# Tuning a nanobody against a cyanobacterial L-dopachrome isomerase

The target is L-dopachrome isomerase from Cyanophyceae, or possibly one domain of it: MPLIKVKTSVSTPEKSQIESLLKVLSAKLAQHTGKPESYVMKAFEAEVPMTFAGTTEPVCYLEIKSVGTMKPEQTKAMSQDFCQEINQFLNVPKNRIYIDSLHL

The starting binder is a nanobody of 122 residues: QVQLVESGGGVVQAGGSLRLSCAASGSGYSIYSMAWYRQAPGNVRRLVAAIRVASGATNYEDSVRGRFTISRDNAENTVSLQMNSLKPEDTAIYYCNVRSKNRSTGRWYQSWGQGTQVTVSS

Here is the predicted structure of the unmutated complex.
């Protein structure tokens, strides 16, 4: 079962913003993988104690678990889309967004 | 807690300009960033422009780059958005956003304004 998990140090967004971000991320995952969105589990966690480069400034960690094979250019394009959406929704700098993809 | 007061919205014809302003007040917080978001009818609130207080670094949504300019004025707690070459698709409620850190606890907070309507007629 595909999984999208978002962890971020920023304060908890409004519920509607969280729901909208998760919808966009699952739609992007489905777009890039060619798999139905209906089986994607999504979780969001804010206000996580996190550091990066020795600071507590805003950061976001995105974990993607999916099944299947993707070409390197598809994985790169997908990561760029996720990075853009996180930046647009959470205002976390792109160089502080870390995406971990695990394909089984 | 940071309090925000927005101003400058209104109705303008396509190709026109507006300037939004947002004043932040409150004590015991260090302001990290100030930003403008917008929410068009039927859509979610999305980032338009942000500025980081310490460095002055800016971030823009691609569709507004070159047309909108975010700036902090001499008061340091006031952020402005200069919106030029306005298009009908810029019609939205614009919200001021401040991300701050409580100096005593180190916790991060976000504060939102009430929103100001911008309407661009064709």
């Amino acid at each position: 079962m595909p999984l999208i998990k978002v962890k971020t140090s920023v304060s908890t967004p409004e519920k509607s913003q969280i729901e909208s971000l998760l919808k966009v991320l699952s739609a992007k995952l489905a777009q890039h993988t060619g798999k139905p969105e209906s089986y994607v589990m999504k979780a969001f966690e804010a206000e996580v104690p996190m550091t990066f480069a020795g600071t507590t400034e805003p950061v976001c960690y995105l974990e993607i678990k999916s099944v299947g094979t993707m070409k390197p250019e598809q994985t790169k394009a997908m990561s760029q889309d996720f990075c853009q959406e996180i930046n647009q929704f959470l205002n976390v700098p792109k160089n502080r967004i870390y995406i971990d993809s695990l394909h089984l | 807690q940071v309090q925000l007061v927005e101003s400058g919205g209104g109705v303008v014809q396509a190709g026109g300009s507006l300037r939004l302003s947002c004043a932040a007040s409150g004590s015991g917080y260090s302001i990290y960033s100030m930003a403008w978001y917008r929410q068009a009818p039927g859509n979610v609130r999305r980032l338009v422009a942000a500025i980081r207080v310490a460095s002055g670094a800016t971030n823009y949504e691609d569709s507004v780059r070159g047309r909108f300019t975010i700036s902090r004025d001499n008061a340091e707690n006031t952020v402005s958005l200069q919106m030029n070459s306005l298009k009908p698709e810029d019609t939205a409620i614009y919200y001021c956003n401040v991300r701050s850190k409580n100096r005593s606890t180190g916790r991060w907070y976000q504060s939102w304004g009430q929103g100001t309507q911008v309407t661009v007629s064709s």

The site on the target combines helix residues, including Glu85 and Asn87 to Leu90, with loop residues around Ser11, Thr56 to Pro58, and Asn91. The nanobody meets it with both its framework and its CDR loops. Numbering runs sequentially along each chain rather than following an antibody scheme.

All structures and binding outcomes here are computed, not measured. Each trial alters the parent sequence, meaning the best binder so far, and is compared with it.

## Trial 1: Tyr32 to Trp, Tyr109 to Arg

The binder receives tryptophan in place of Tyr32 and arginine in place of Tyr109. In CDR1, Tyr32 rests against the target's Glu57 and Pro58, while Tyr109 in CDR3 only grazes target Ser11.

Computed binding holds steady, and the parent sequence stays. Trp32 keeps both contacts, reaches target Pro93 and hydrogen-bonds to Glu57, without a net benefit for the pair. Arg109 remains peripheral.

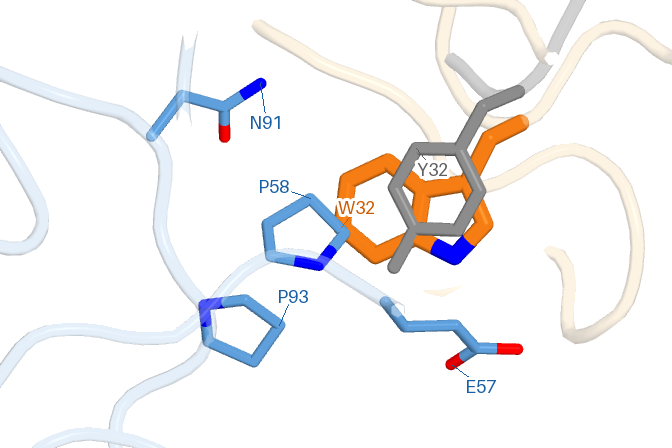
Tryptophan (orange) in place of binder Tyr32 (gray), with target Glu57, Pro58, Asn91 and Pro93 (blue). Here and below, any dashes link polar atoms that lie close in one sampled model; the text goes by what most predictions agree on, which may be fewer bonds.

## Trial 2: Tyr32 to Gly, Ala35 to Ile

This trial puts glycine in place of Tyr32 and isoleucine in place of Ala35, both in CDR1. The tyrosine lies on target Glu57 and Pro58, and the alanine brushes target Asn91.

The predicted effect is strongly negative, so both changes are dropped. No reliable bound arrangement emerges. Losing the ring could be responsible, as could crowding by isoleucine.

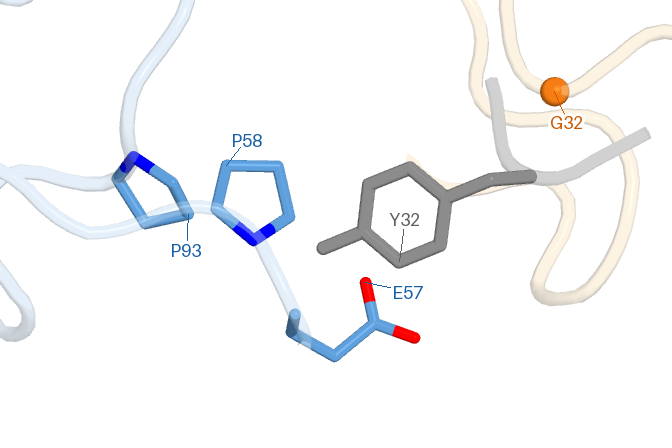
Glycine in place of binder Tyr32, with target Glu57, Pro58 and Pro93.

## Trial 3: Asn59 to Gln

CDR2 takes glutamine in place of Asn59, which hydrogen-bonds to the target's Asn87.

Computed binding goes down and the change is discarded. The model cannot place this binder with confidence. Glutamine offers the same amide one carbon farther out, which suggests that reach matters here.

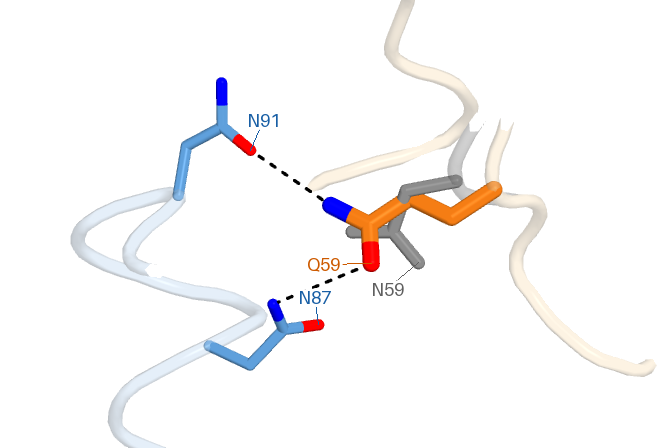
Glutamine in place of binder Asn59, with target Asn87 and Asn91.

## Trial 4: Ser33 to Ile, Arg99 to Asn, Tyr109 to Phe

The changes are isoleucine in place of Ser33, asparagine in place of Arg99 and phenylalanine in place of Tyr109. Ser33 and Tyr109 lightly touch target Asn91 and Ser11, respectively. Arg99, in CDR3, leans on target Val10 and Pro58 and hydrogen-bonds to the backbone of Leu90 and Asn91.

This variant underperforms badly in silico and is set aside. Its docking is uncertain. Arg99 has the most contacts to lose, but the three effects cannot be separated.

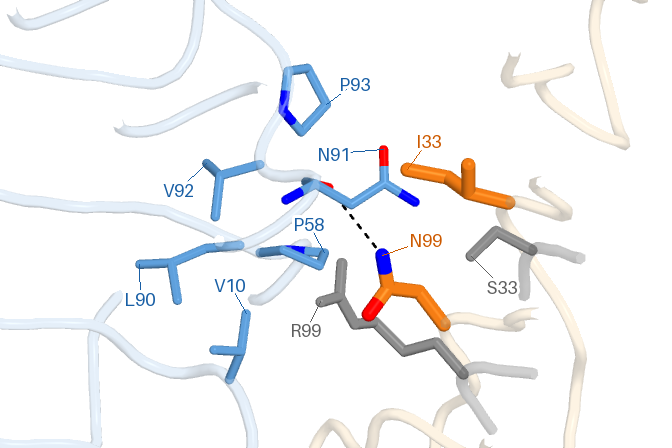
Asparagine in place of binder Arg99 and isoleucine in place of Ser33, with target Val10, Pro58 and Leu90 to Pro93.

## Trial 5: Arg99 to Gly

Here the only change is glycine in place of Arg99, the residue spanning target Val10, Pro58, Leu90 and Asn91.

It is predicted to be harmful, and arginine stays. No dependable complex is found, probably because glycine removes the packing and hydrogen bonds with nothing to compensate, and may also loosen the loop.

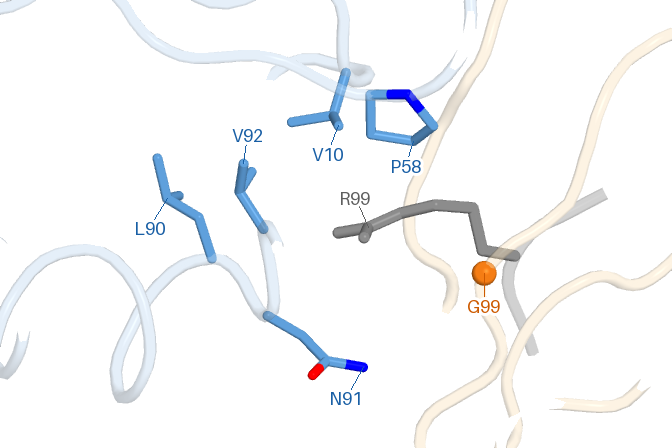
Glycine in place of binder Arg99, with target Val10, Pro58 and Leu90 to Val92.

## Trial 6: Tyr32 to Phe

With phenylalanine in place of Tyr32, the ring that lies against target Glu57 and Pro58 loses its hydroxyl.

Computed binding goes down sharply, and the parent sequence is retained. The binder's placement becomes unreliable. Tyrosine and tryptophan both carry a hydrogen-bond donor, which may suit the acidic Glu57. Tyr32 shows no such bond, however, so its contacts do not explain the size of the loss.

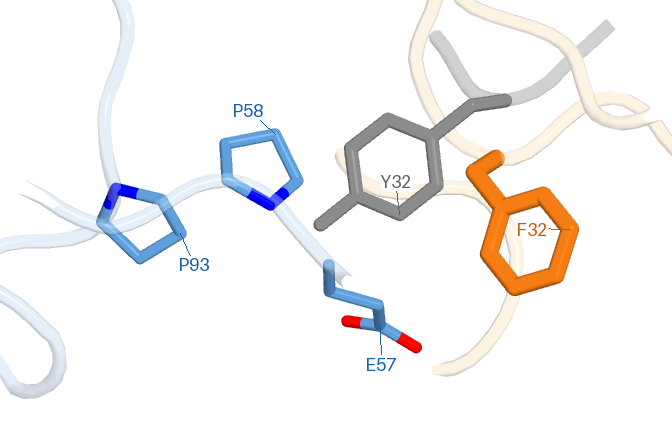
Phenylalanine in place of binder Tyr32, with target Glu57, Pro58 and Pro93.

## Trial 7: Arg52 to Lys, Gln110 to Asn

The binder gets lysine in place of Arg52 and asparagine in place of Gln110. Arg52, in CDR2, skims target Glu57 and Pro93. Gln110, in CDR3, hydrogen-bonds through its backbone to target Ser11.

The predicted effect is neutral, and neither change is kept. Lys52 makes no lasting contact and Asn110 only brushes Ser11. Binder Trp108 gains a backbone hydrogen bond to that serine, perhaps offsetting the one lost.

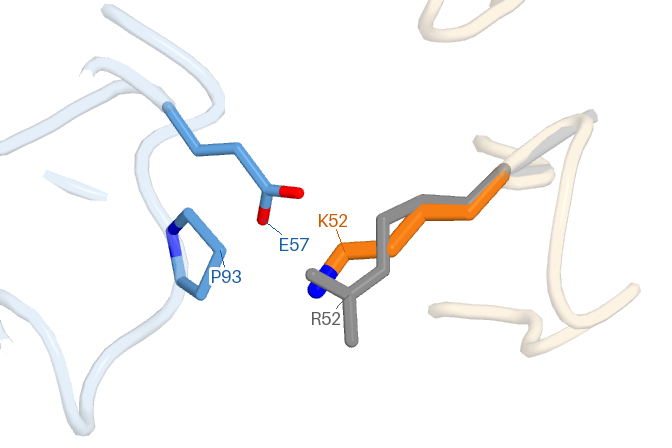
Lysine in place of binder Arg52, with target Glu57 and Pro93.

## Trial 8: Ala35 to Gln, Arg99 to Ala, Trp108 to Gln

This trial combines glutamine in place of Ala35, alanine in place of Arg99 and glutamine in place of Trp108. Ala35 grazes target Asn91, and Arg99 bridges Val10, Pro58, Leu90 and Asn91. Trp108, in CDR3, covers target Thr56 and Pro58 and hydrogen-bonds to the Thr56 backbone.

The combination is predicted to be very harmful and is abandoned. It yields no trustworthy binding mode. Removing two large side chains from around Pro58 is a plausible cause, though no single change can be blamed.

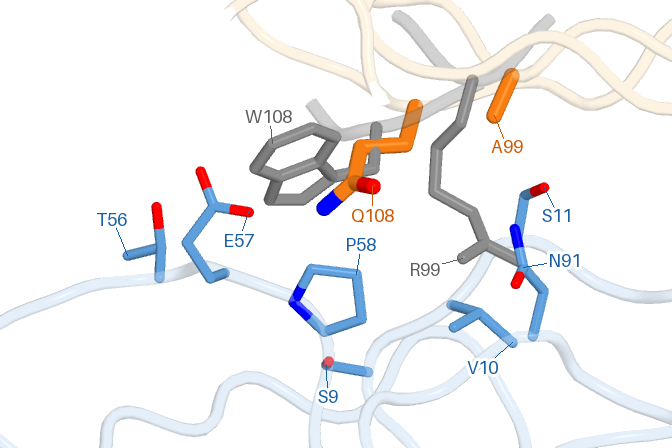
Glutamine in place of binder Trp108 and alanine in place of Arg99, with target Ser9 to Ser11, Thr56 to Pro58 and Asn91.

## Trial 9: Lys101 to Arg, Tyr109 to Ala

CDR3 receives arginine in place of Lys101 and alanine in place of Tyr109. The lysine hydrogen-bonds to target Thr56, and the tyrosine has only a glancing contact with Ser11.

The pair outperforms the parent sequence in silico and replaces it. Arg101 still bonds to Thr56 and Ala109 still grazes Ser11, so the contacts do not reveal the reason or which change matters.

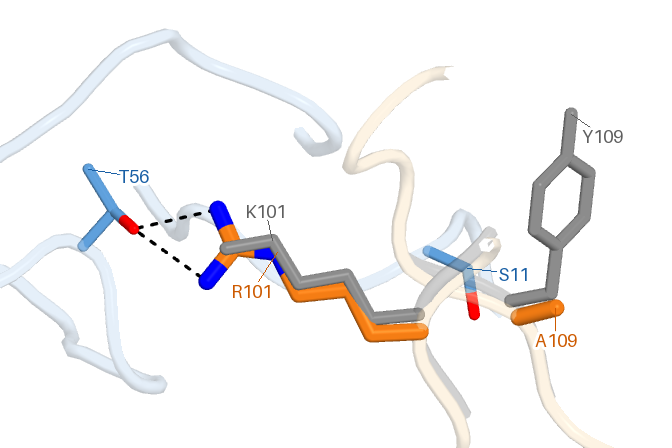
Arginine in place of binder Lys101 and alanine in place of Tyr109, with target Ser11 and Thr56.

## Trial 10: Gln110 to Tyr

The change is tyrosine in place of Gln110, which hydrogen-bonds to target Ser11.

Computed binding goes down steeply, so glutamine stays. Tyr110 bonds to the backbone of target Leu90, but the Ser11 bond disappears. Elsewhere, binder Arg45 loses its salt bridge to Glu14, Arg46 its packing against Phe89, and Trp108 its bond to the Thr56 backbone. Such scattered losses suggest that accommodating the ring shifts the whole binder.

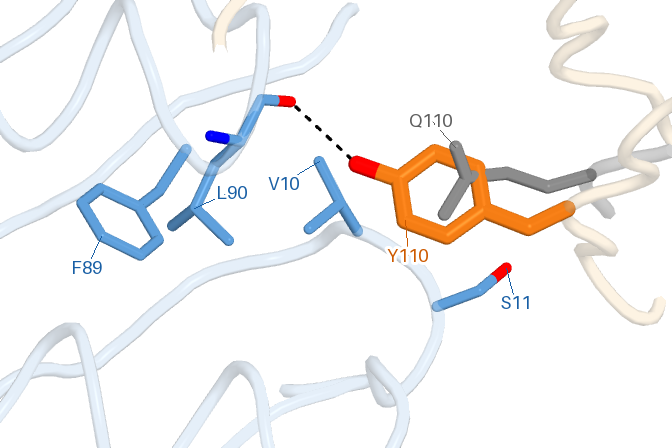
Tyrosine in place of binder Gln110, with target Val10, Ser11, Phe89 and Leu90.

## Trial 11: Asn97 to Gln, Arg99 to Ile, Ala109 to Gln

CDR3 takes glutamine in place of Asn97, isoleucine in place of Arg99 and glutamine in place of Ala109. Asn97 has no stable partner on the target, and Ala109 skims Ser11. Arg99 touches target Val10 and bonds to the backbone of Leu90 and Asn91.

The predicted effect is positive, and all three changes enter the parent sequence. Gln97 hydrogen-bonds to target Asn91 and Ile99 packs against it, while Gln109 stays marginal. Binder Ser33 also gains a bond to Asn91, Tyr37 bonds to the Phe89 backbone, and Tyr32 reaches Pro93. This network seems to compensate for the arginine, although the credit belongs to the set.

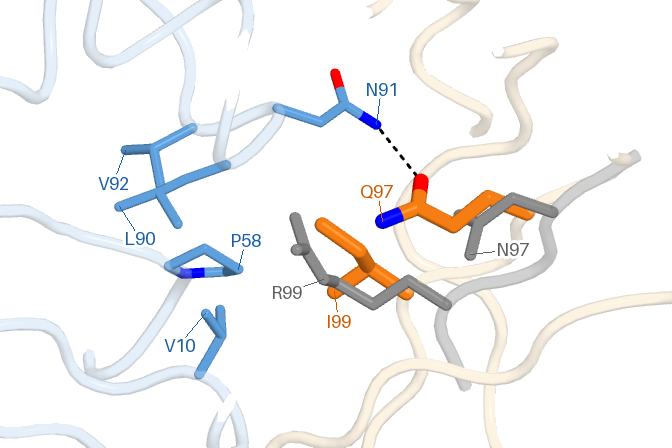
Isoleucine in place of binder Arg99 and glutamine in place of Asn97, with target Val10, Pro58 and Leu90 to Val92.

## Trial 12: Ile99 to Ser

This trial puts serine in place of Ile99, which sits against target Asn91.

The variant underperforms in silico, and isoleucine is kept. Ser99 hardly reaches Asn91, and binder Tyr37 stops packing against target Phe89. Binder Gln110 trades a bond to the Ser11 backbone for one to the Leu90 backbone. As with glycine earlier, position 99 appears to need more bulk.

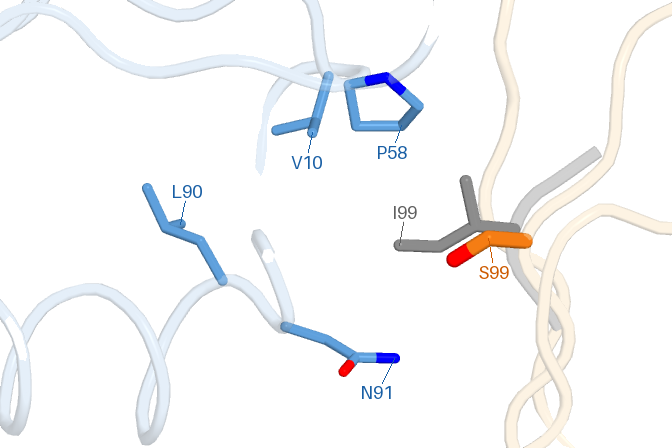
Serine in place of binder Ile99, with target Val10, Pro58, Leu90 and Asn91.

## Trial 13: Gln97 to Ile

The binder gets isoleucine in place of Gln97, whose amide hydrogen-bonds to target Asn91.

A large negative effect is predicted, so the change is rejected. The model finds no convincing complex. Isoleucine cannot supply that bond, and its branched, nonpolar side chain probably fits poorly beside Asn91.

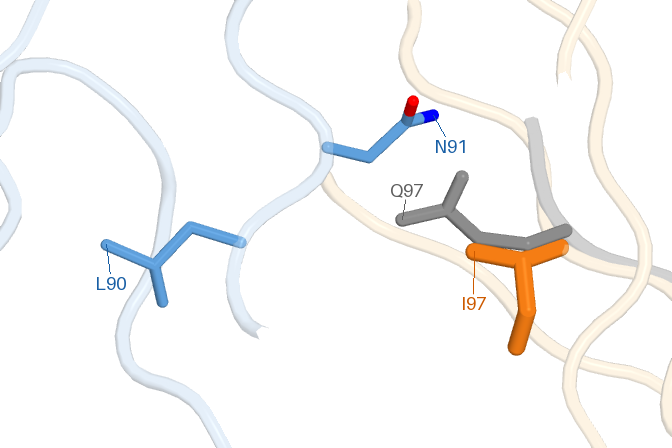
Isoleucine in place of binder Gln97, with target Leu90 and Asn91.

## Trial 14: Gln110 to Tyr

The current parent sequence receives tyrosine in place of Gln110. Here the glutamine holds target Ser11 through hydrogen bonds involving both residues' backbones.

Computed binding goes up, and the change is carried forward. Tyr110 keeps its backbone bond to Ser11, packs against target Val10, Ser11 and Leu90, and bonds to the Leu90 backbone.

The same change was predicted to be very harmful in trial 10, when binder Arg99 also contacted Val10 and Leu90. Replacing that arginine may have made room for the ring, though positions 97 and 109 differ too. A change that fails in one background can therefore deserve a second look.

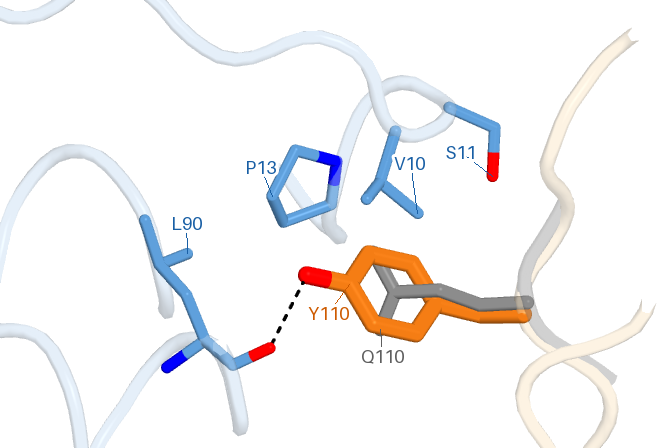
Tyrosine in place of binder Gln110, with target Val10, Ser11, Pro13 and Leu90.

## Trial 15: Ile31 to Leu, Gln109 to Ala

The changes are leucine in place of Ile31 and alanine in place of Gln109. Ile31, in CDR1, has no persistent target contact, and Gln109 brushes target Val10 and Ser11.

The pair is predicted to be harmless but no better, and is not adopted. Both new residues are as uninvolved as the old ones.

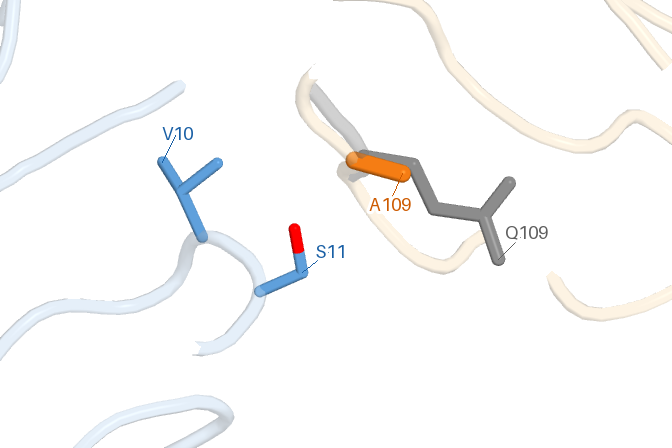
Alanine in place of binder Gln109, with target Val10 and Ser11.

## Trial 16: Tyr29 to Phe, Gln109 to Ala

Phenylalanine in place of Tyr29 accompanies alanine in place of Gln109. Tyr29, in CDR1, does not steadily touch the target, while Gln109 skims target Val10 and Ser11.

Computed binding stays about level, leaving the parent sequence unchanged. Phe29 finds no partner and Ala109 keeps the same faint contacts. Unlike at position 32, the hydroxyl seems dispensable, probably because it lies outside the interface.

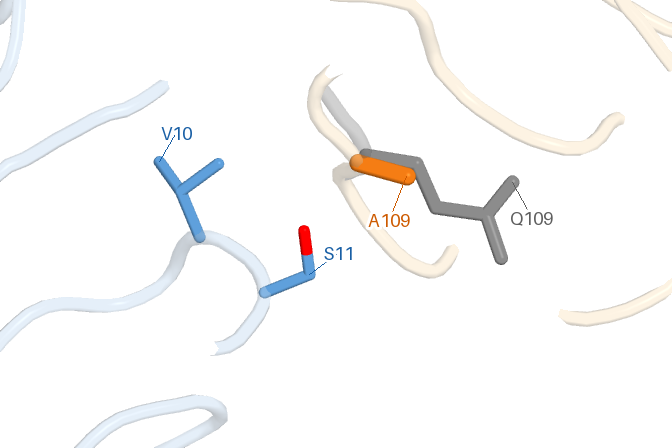
Target Val10 and Ser11, with alanine in place of binder Gln109.

## Trial 17: Gln109 to Ala

Alanine in place of Gln109 now comes alone, shortening a residue that grazes target Val10 and Ser11.

The variant matches the parent sequence in silico, and glutamine stays. Ala109 touches the same residues just as lightly, suggesting that this side chain contributes little.

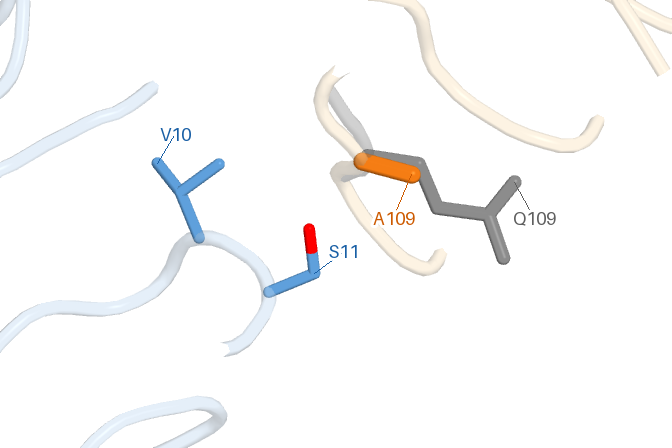
Binder position 109 with alanine in place of glutamine, beside target Val10 and Ser11.

## The resulting design

The best design is the one from trial 14: QVQLVESGGGVVQAGGSLRLSCAASGSGYSIYSMAWYRQAPGNVRRLVAAIRVASGATNYEDSVRGRFTISRDNAENTVSLQMNSLKPEDTAIYYCQVISRNRSTGRWQYSWGQGTQVTVSS

It differs from the start by Gln97, Ile99, Arg101, Gln109 and Tyr110, all in CDR3. It far outperforms the starting binder in silico, and its interface is modelled with confidence.

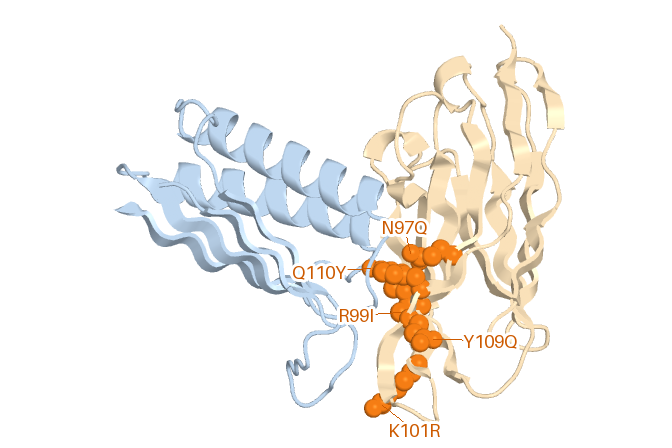
The whole final complex, with the target pale blue, the binder pale orange and side chains that differ from the start as orange spheres.

## What this target wants from a binder

The predictions favor surrounding target Asn91 with hydrogen-bonding partners, namely binder Gln97, Ser33 and Tyr37, with the bulk of Ile99 alongside. In that setting they also favor tyrosine at binder position 110, where it joins target Val10, Ser11 and Leu90.

At the target's Thr56 to Pro58 loop, they favor large aromatics: binder Trp108, and tyrosine or possibly tryptophan at 32. Binder Asn59 suits target Asn87 better than the longer glutamine does.

The framework supplies further contacts, though no trial alters it. Binder Arg45 and Arg46 form salt bridges with target Glu14 and Glu85, Val44 packs against Phe89 and the helix around Gln17, and Leu47 pairs backbones with Gln88.

The predictions argue against phenylalanine at binder position 32, isoleucine at 97, small residues at 99, and Tyr110 alongside the original Asn97 and Arg99. Positions 29, 31 and 109 appear tolerant but offer little to gain.